Interviewer: The target is an ATP-cone domain-containing protein from the Patescibacteria group.

Target sequence: MYKVEKKDGTLEDFDRGKIINGAARAGASPEEAEKIADAIETWLPTAAKDNVVNSMVIRTKGLEVFRSLNPEAAAKFESYKKPEA

Starting binder: SNNLDEIEERIEKLLEEVLEKYLEKIPDETDEEKAEDELQEAAFKALEENFGEYEDDDDVDDLFYFALYEFMQAASSELKEALEEKKKKKKQ

Backbone model:
Amino acid sequence: MYKVEKKDGTLEDFDRGKIINGAARAGASPEEAEKIADAIETWLPTAAKDNVVNSMVIRTKGLEVFRSLNPEAAAKFESYKKPEA
Amino acid sequence: SNNLDEIEERIEKLLEEVLEKYLEKIPDETDEEKAEDELQEAAFKALEENFGEYEDDDDVDDLFYFALYEFMQAASSELKEALEEKKKKKKQ
């Protein structure tokens, strides 16, 4: 149904399981990971253009939801981001 | 596409080498916070230098962040121990 536009320009099917796995690796609990995936899926219709959403936009939305659910865990994960020049 | 399990194993081995080298030459006048910052910068630079061919691969990019996060979580105690050992040598 929805497609994700990757950095290399290719399209990939939206995969809820991929969101859950990434959230868990970022320190989210299983319940938090499910909630992040739910929020993204609910938001997709508003973000998509012709059923396509950019991968970086999904990542940004996921982090936004994670911060709202567990600010401490999200801040810890984000502290190891790429340094700004 | 790319074999993410194989790439992750290569990342982990690279980051273990980065930690080992940093611990060998840790500056005398550093503290725990500065050491963590320096290690993180070295780790990120090593990833860029060794995995630049994947810069347009979203999945590998995510692996970098996950692997770096997990690496720094594990390395923190080793950095703390190394700094404490240096302080003990200075007292002698």
């Amino acid at each position: 149904m929805y497609k994700v536009e990757k950095k290399d320009g290719t399209l990939e099917d939206f995969d809820r399981g991929k969101i859950i796995n990434g959230a868990a690796r970022a320190g989210a609990s299983p319940e938090e990971a499910e909630k992040i995936a739910d929020a993204i899926e609910t938001w997709l219709p508003t973000a998509a253009k012709d059923n396509v959403v950019n991968s970086m936009v999904i990542r940004t939305k996921g982090l936004e939801v994670f911060r709202s659910l567990n600010p401490e865990a999200a801040a810890k994960f984000e502290s190891y981001k790429k340094p700004e020049a | 596409s790319n074999n993410l399990d194989e790439i992750e194993e290569r990342i982990e081995k690279l980051l273990e080498e980065v930690l080992e080298k940093y611990l060998e030459k840790i500056p005398d006048e550093t503290d725990e916070e500065k050491a963590e910052d320096e290690l993180q910068e070295a780790a990120f630079k090593a990833l860029e230098e060794n995995f630049g061919e994947y810069e347009d691969d979203d999945d590998v990019d995510d692996l970098f962040y996950f692997a770096l996060y997990e690496f720094m979580q594990a390395a923190s105690s080793e950095l703390k121990e190394a700094l404490e050992e240096k302080k003990k040598k200075k007292k002698q």

Designer: All structures and binding outcomes here are computed, not measured.

Interviewer: Binder Asp56, in a loop, only grazes the target's Lys7 and Asp8. Is the Asp56 to Trp variant worth synthesizing for tighter binding?

Designer: No, it is predicted to bind worse. Trp merely brushes Lys7, so its ring finds little to cover. Elsewhere, binder Leu68 reaches target Tyr80, but binder Gln40 loses its hydrogen bond to Lys81, and Phe44 leaves Lys82.

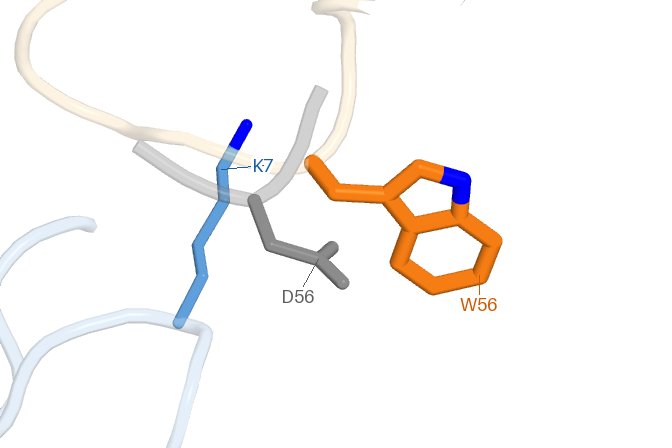
Asp56 to Trp near Lys7, with the old side chain gray, the new one orange and target residues blue. These views use one predicted model apiece and draw its polar contacts as dashes; the discussion ignores those that don't recur across predictions.

Interviewer: Gln40, on the binder's second helix, rests on target Tyr80 and hydrogen-bonds to the Lys81 backbone. In what direction, if any, would Gln40 to Glu move binding?

Designer: Sharply downward in the prediction, with no reliable binding pose. Glu has a similar shape but adds a charge and cannot donate a hydrogen bond, which may suit this stretch of backbone poorly.

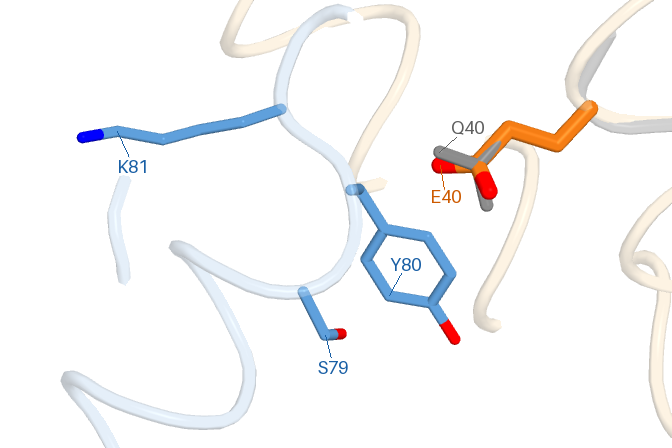
Gln40 to Glu, laid onto the earlier pose, with target Ser79, Tyr80 and Lys81.

Interviewer: Would Gln40 to Asn, at that same site, disrupt binding?

Designer: No, it enhances predicted binding and becomes the baseline. Asn stays on Tyr80 without the backbone hydrogen bond, and binder Leu68 joins it there. A shorter neutral amide may simply fit better.

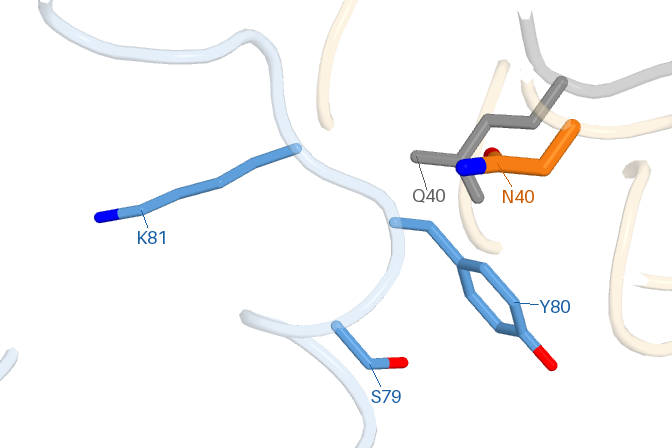
Gln40 to Asn beside target Ser79, Tyr80 and Lys81.

Interviewer: Asp61, on the binder's third helix, forms salt bridges with target Lys7 and Arg59. Would Asp61 to His bind better or worse than the baseline?

Designer: Worse, as modelled. His barely reaches Lys7, and the salt bridges disappear, as does Leu68's contact with Tyr80. A mostly neutral ring is probably a poor substitute for an acid among positive charges.

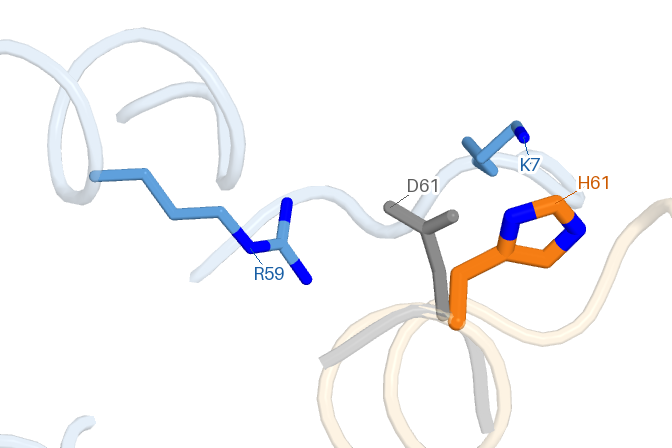
Asp61 to His with target Lys7 and Arg59.

Interviewer: Binder Asp58, early in that helix, lies against target Lys6 and Lys7, hydrogen-bonding to the Lys7 backbone and Ser55. Is Asp58 to Ser worth making?

Designer: No, predicted binding weakens. Ser keeps those contacts, so they don't explain the drop. Losing a negative charge near lysines might.

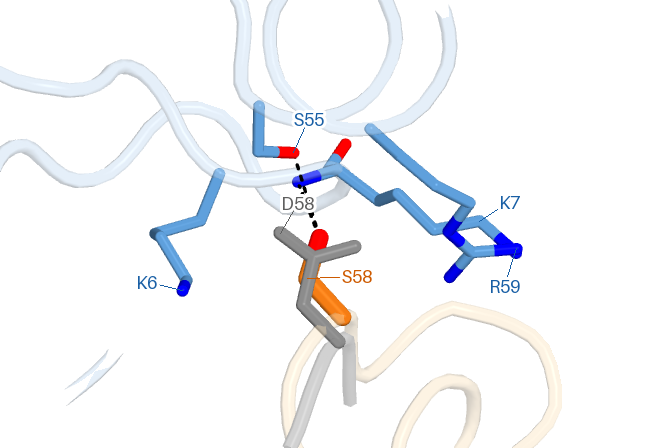
Asp58 to Ser among target Lys6, Lys7, Ser55 and Arg59.

Interviewer: Further along, binder Glu70 makes a salt bridge with target Arg25. Which way would Glu70 to Leu move binding?

Designer: Steeply downward, computationally, and no convincing pose emerges. Leu cannot pair with arginine's charge, which suggests that this bridge helps position the helix.

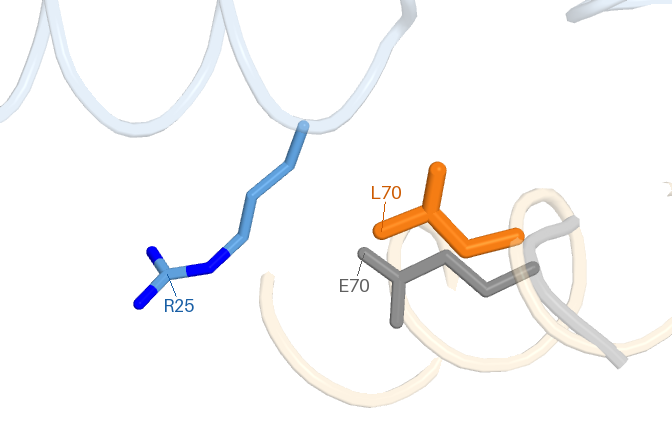
Glu70 to Leu near target Arg25.

Interviewer: Phe44, on the binder's second helix, lies against the target loop of Lys81, Lys82 and Pro83. Would Phe44 to Trp disrupt binding?

Designer: No, predicted binding improves, and we carry it forward. Trp keeps that packing and adds hydrogen bonding to the Tyr80 and Lys81 backbone, plausibly because its ring has an NH that Phe lacks. Binder Asn40 now bonds to the Lys81 backbone, Glu41 meets Pro83 and Glu48 pairs with Lys82, although Tyr65 leaves Lys82 and Leu68 leaves Tyr80.

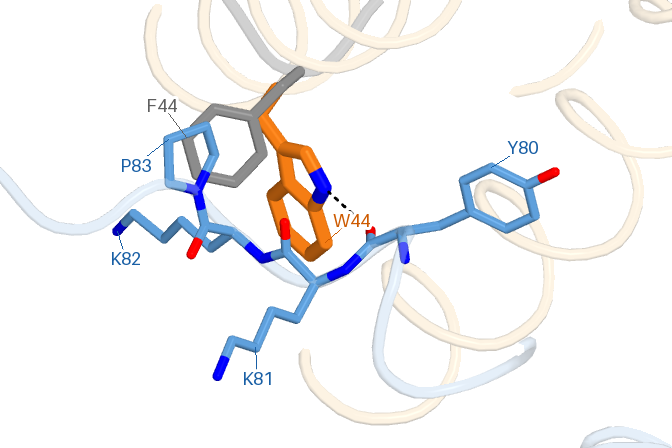
Phe44 to Trp against target Tyr80, Lys81, Lys82 and Pro83.

Interviewer: Tyr69, on the binder's third helix, nestles against target Ala26, Lys76, Phe77 and Tyr80. Would Tyr69 to His bind better or worse?

Designer: Worse than the baseline, by prediction. His gains a hydrogen bond to the Arg25 backbone but loses Lys76. The smaller, more polar ring probably fills this largely hydrophobic patch less well.

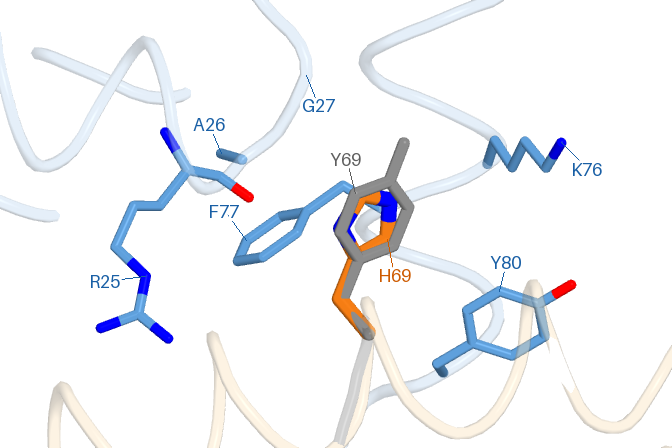
Tyr69 to His among target Arg25, Ala26, Lys76, Phe77 and Tyr80.

Interviewer: A turn away, binder Phe66 covers target Gly22, Arg25 and Phe77. Is Phe66 to Tyr worth synthesizing?

Designer: Probably not; computed binding looks unchanged. Tyr covers the same residues, and its hydroxyl apparently finds no partner. Phe stays.

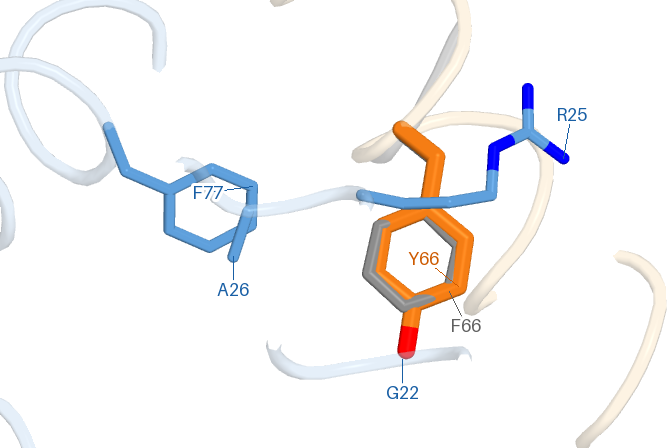
Phe66 to Tyr with target Gly22, Arg25, Ala26 and Phe77.

Interviewer: Take binder Asp58 to Glu, by target Lys6, Lys7 and Ser55, together with Tyr69 to Gly, at the Phe77 and Tyr80 patch. Where does binding go?

Designer: Far downward, in the model. Glu58 keeps Asp's contacts, while Gly69 hardly touches the target. Neighbors rearrange too, with binder Asp61 losing its bridge to Arg59. I suspect the missing ring, especially as glycine also destabilizes helices, but the pair doesn't separate the causes.

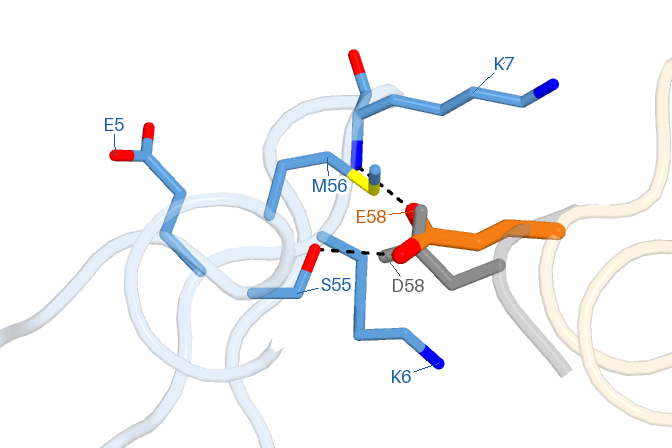
Asp58 to Glu with target Glu5, Lys6, Lys7 and Ser55.

Interviewer: Would Tyr69 to Phe alone, at that aromatic patch, disrupt binding?

Designer: No, predicted binding looks undisturbed, and the baseline stands. Phe touches Ala26, Lys76, Phe77 and Tyr80 just as Tyr does, so the ring seems to matter and the hydroxyl seems dispensable.

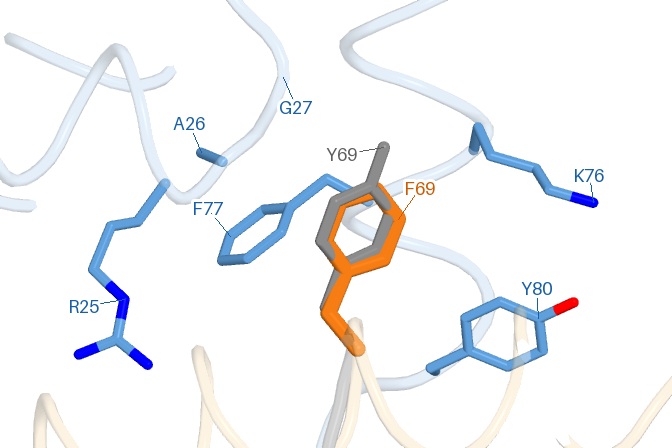
Tyr69 to Phe among target Ala26, Lys76, Phe77 and Tyr80.

Interviewer: Binder Glu48, on the second helix, packs and pairs with target Lys82, while Asp62, on the third, pairs with Arg59. Would Glu48 to Asp plus Asp62 to Glu bind better or worse?

Designer: Better, as predicted, making this the baseline. Asp48 keeps the salt bridge without the packing, and Glu62 lies against Arg59 instead of bridging to it. Binder Asp58 gains a backbone hydrogen bond with Arg59, and Gln73 packs against Lys76. Adjusting the acids' reach may improve the fit, but neither mutation can be credited alone.

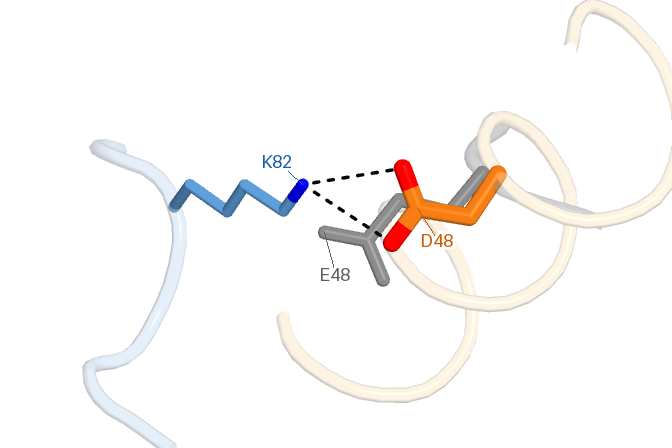
Glu48 to Asp beside target Lys82.

Interviewer: Binder Asp58 holds target Lys6, Lys7, Ser55 and Arg59. Its neighbor Asp59 bridges to Lys6 and Lys18, close to the like-charged Glu12. Is Asp58 to Asn with Asp59 to Glu worth making?

Designer: No, it is expected to bind far worse. Position 58 loses its backbone bond with Arg59, but its other contacts and those of 59 persist, and binder Glu62 gains a bridge to Arg59. The contacts hardly explain so large a drop. The lost charge at 58 or the longer acid at 59 could contribute.

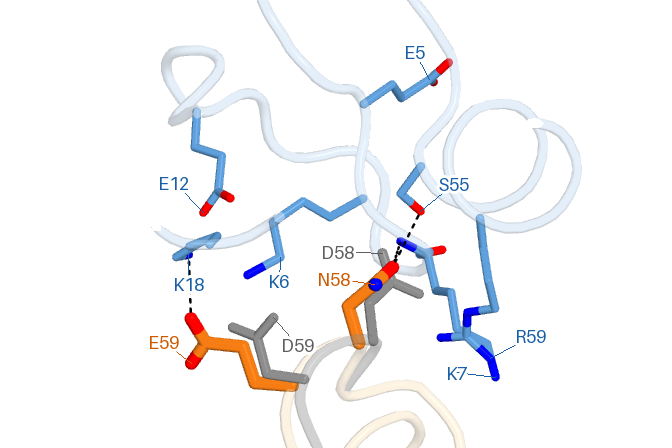
Asp58 to Asn and Asp59 to Glu with target Lys6, Lys7, Glu12, Lys18, Ser55 and Arg59.

Interviewer: Glu8, on the binder's first helix, shares target Arg25 with Glu70, each through a salt bridge. Which way would Glu8 to Asn plus Glu70 to Leu move binding?

Designer: Downward, by prediction. Asn8 only skims Arg25 and Leu70 has no lasting contact, probably leaving that charge unpartnered. The drop is milder than for Glu70 to Leu alone, but the baseline differs, so Asn8's own effect is unknown.

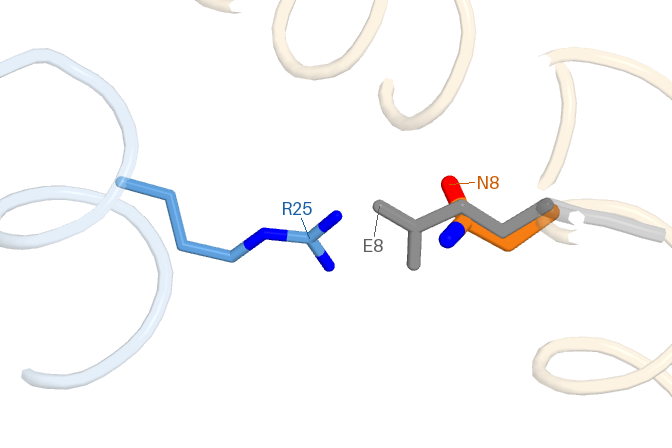
Glu8 to Asn near target Arg25.

Interviewer: Would binder Asp58 to Lys, amid target Lys6, Lys7, Ser55 and Arg59, disrupt binding?

Designer: Yes, severely in the prediction, leaving no dependable pose. A long positive side chain is probably repelled here and may also be crowded.

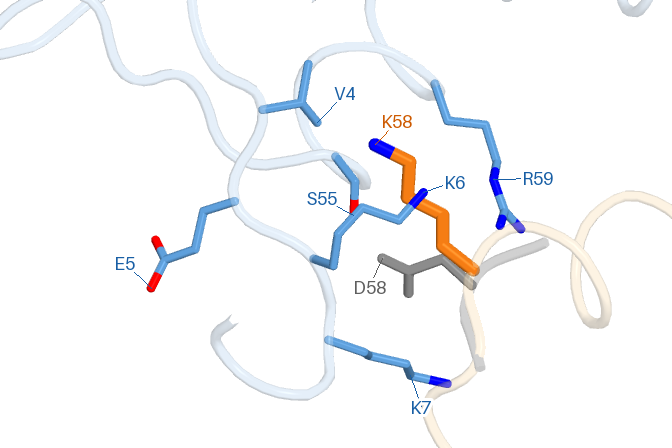
Asp58 to Lys, laid onto the earlier pose, with target Lys6, Lys7, Ser55 and Arg59.

Interviewer: Glu36, on the binder's second helix, just brushes target Tyr80. Would Glu36 to Asp bind better or worse?

Designer: Neither; predicted binding is about the same, so Glu stays. Asp makes no steady contact, suggesting that there is little to lose at this edge.

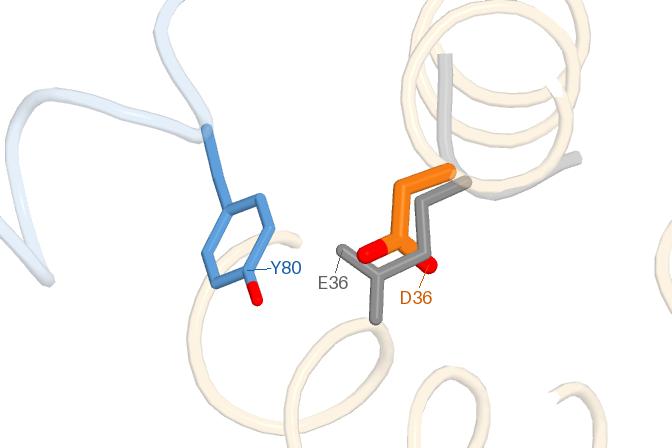
Glu36 to Asp near target Tyr80.

Interviewer: Which design comes out best overall?

Designer: The one combining Gln40 to Asn, Phe44 to Trp, Glu48 to Asp and Asp62 to Glu. It is predicted to bind far better than the starting binder, with a confidently modelled interface.

Final binder: SNNLDEIEERIEKLLEEVLEKYLEKIPDETDEEKAEDELNEAAWKALDENFGEYEDDDDVDELFYFALYEFMQAASSELKEALEEKKKKKKQ

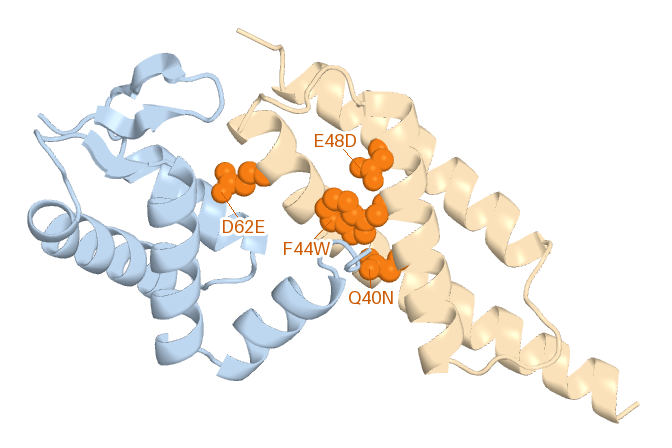
The final complex, with the target pale blue, the binder pale orange and side chains that differ from the start as orange spheres.

Interviewer: What does this target want from a binder?

Designer: The predictions favor acids facing its positive charges and aromatic rings on its hydrophobic patch. That means Asp at binder positions 58, 59 and 61 for the target's Lys6, Lys7, Lys18 and Arg59, and Glu at 8 and 70 for Arg25. Asp48 and Glu62 are favored as a pair. Positions 66 and 69 take either Phe or Tyr against Phe77 and its neighbors. Along target Tyr80 to Pro83, the preference is for a short neutral amide at 40 and Trp at 44, which both packs and hydrogen-bonds.

The predictions argue against an acid at 40, Trp at 56, Ser or Lys at 58, a smaller residue at 69, and removing the charge at 61 or 70.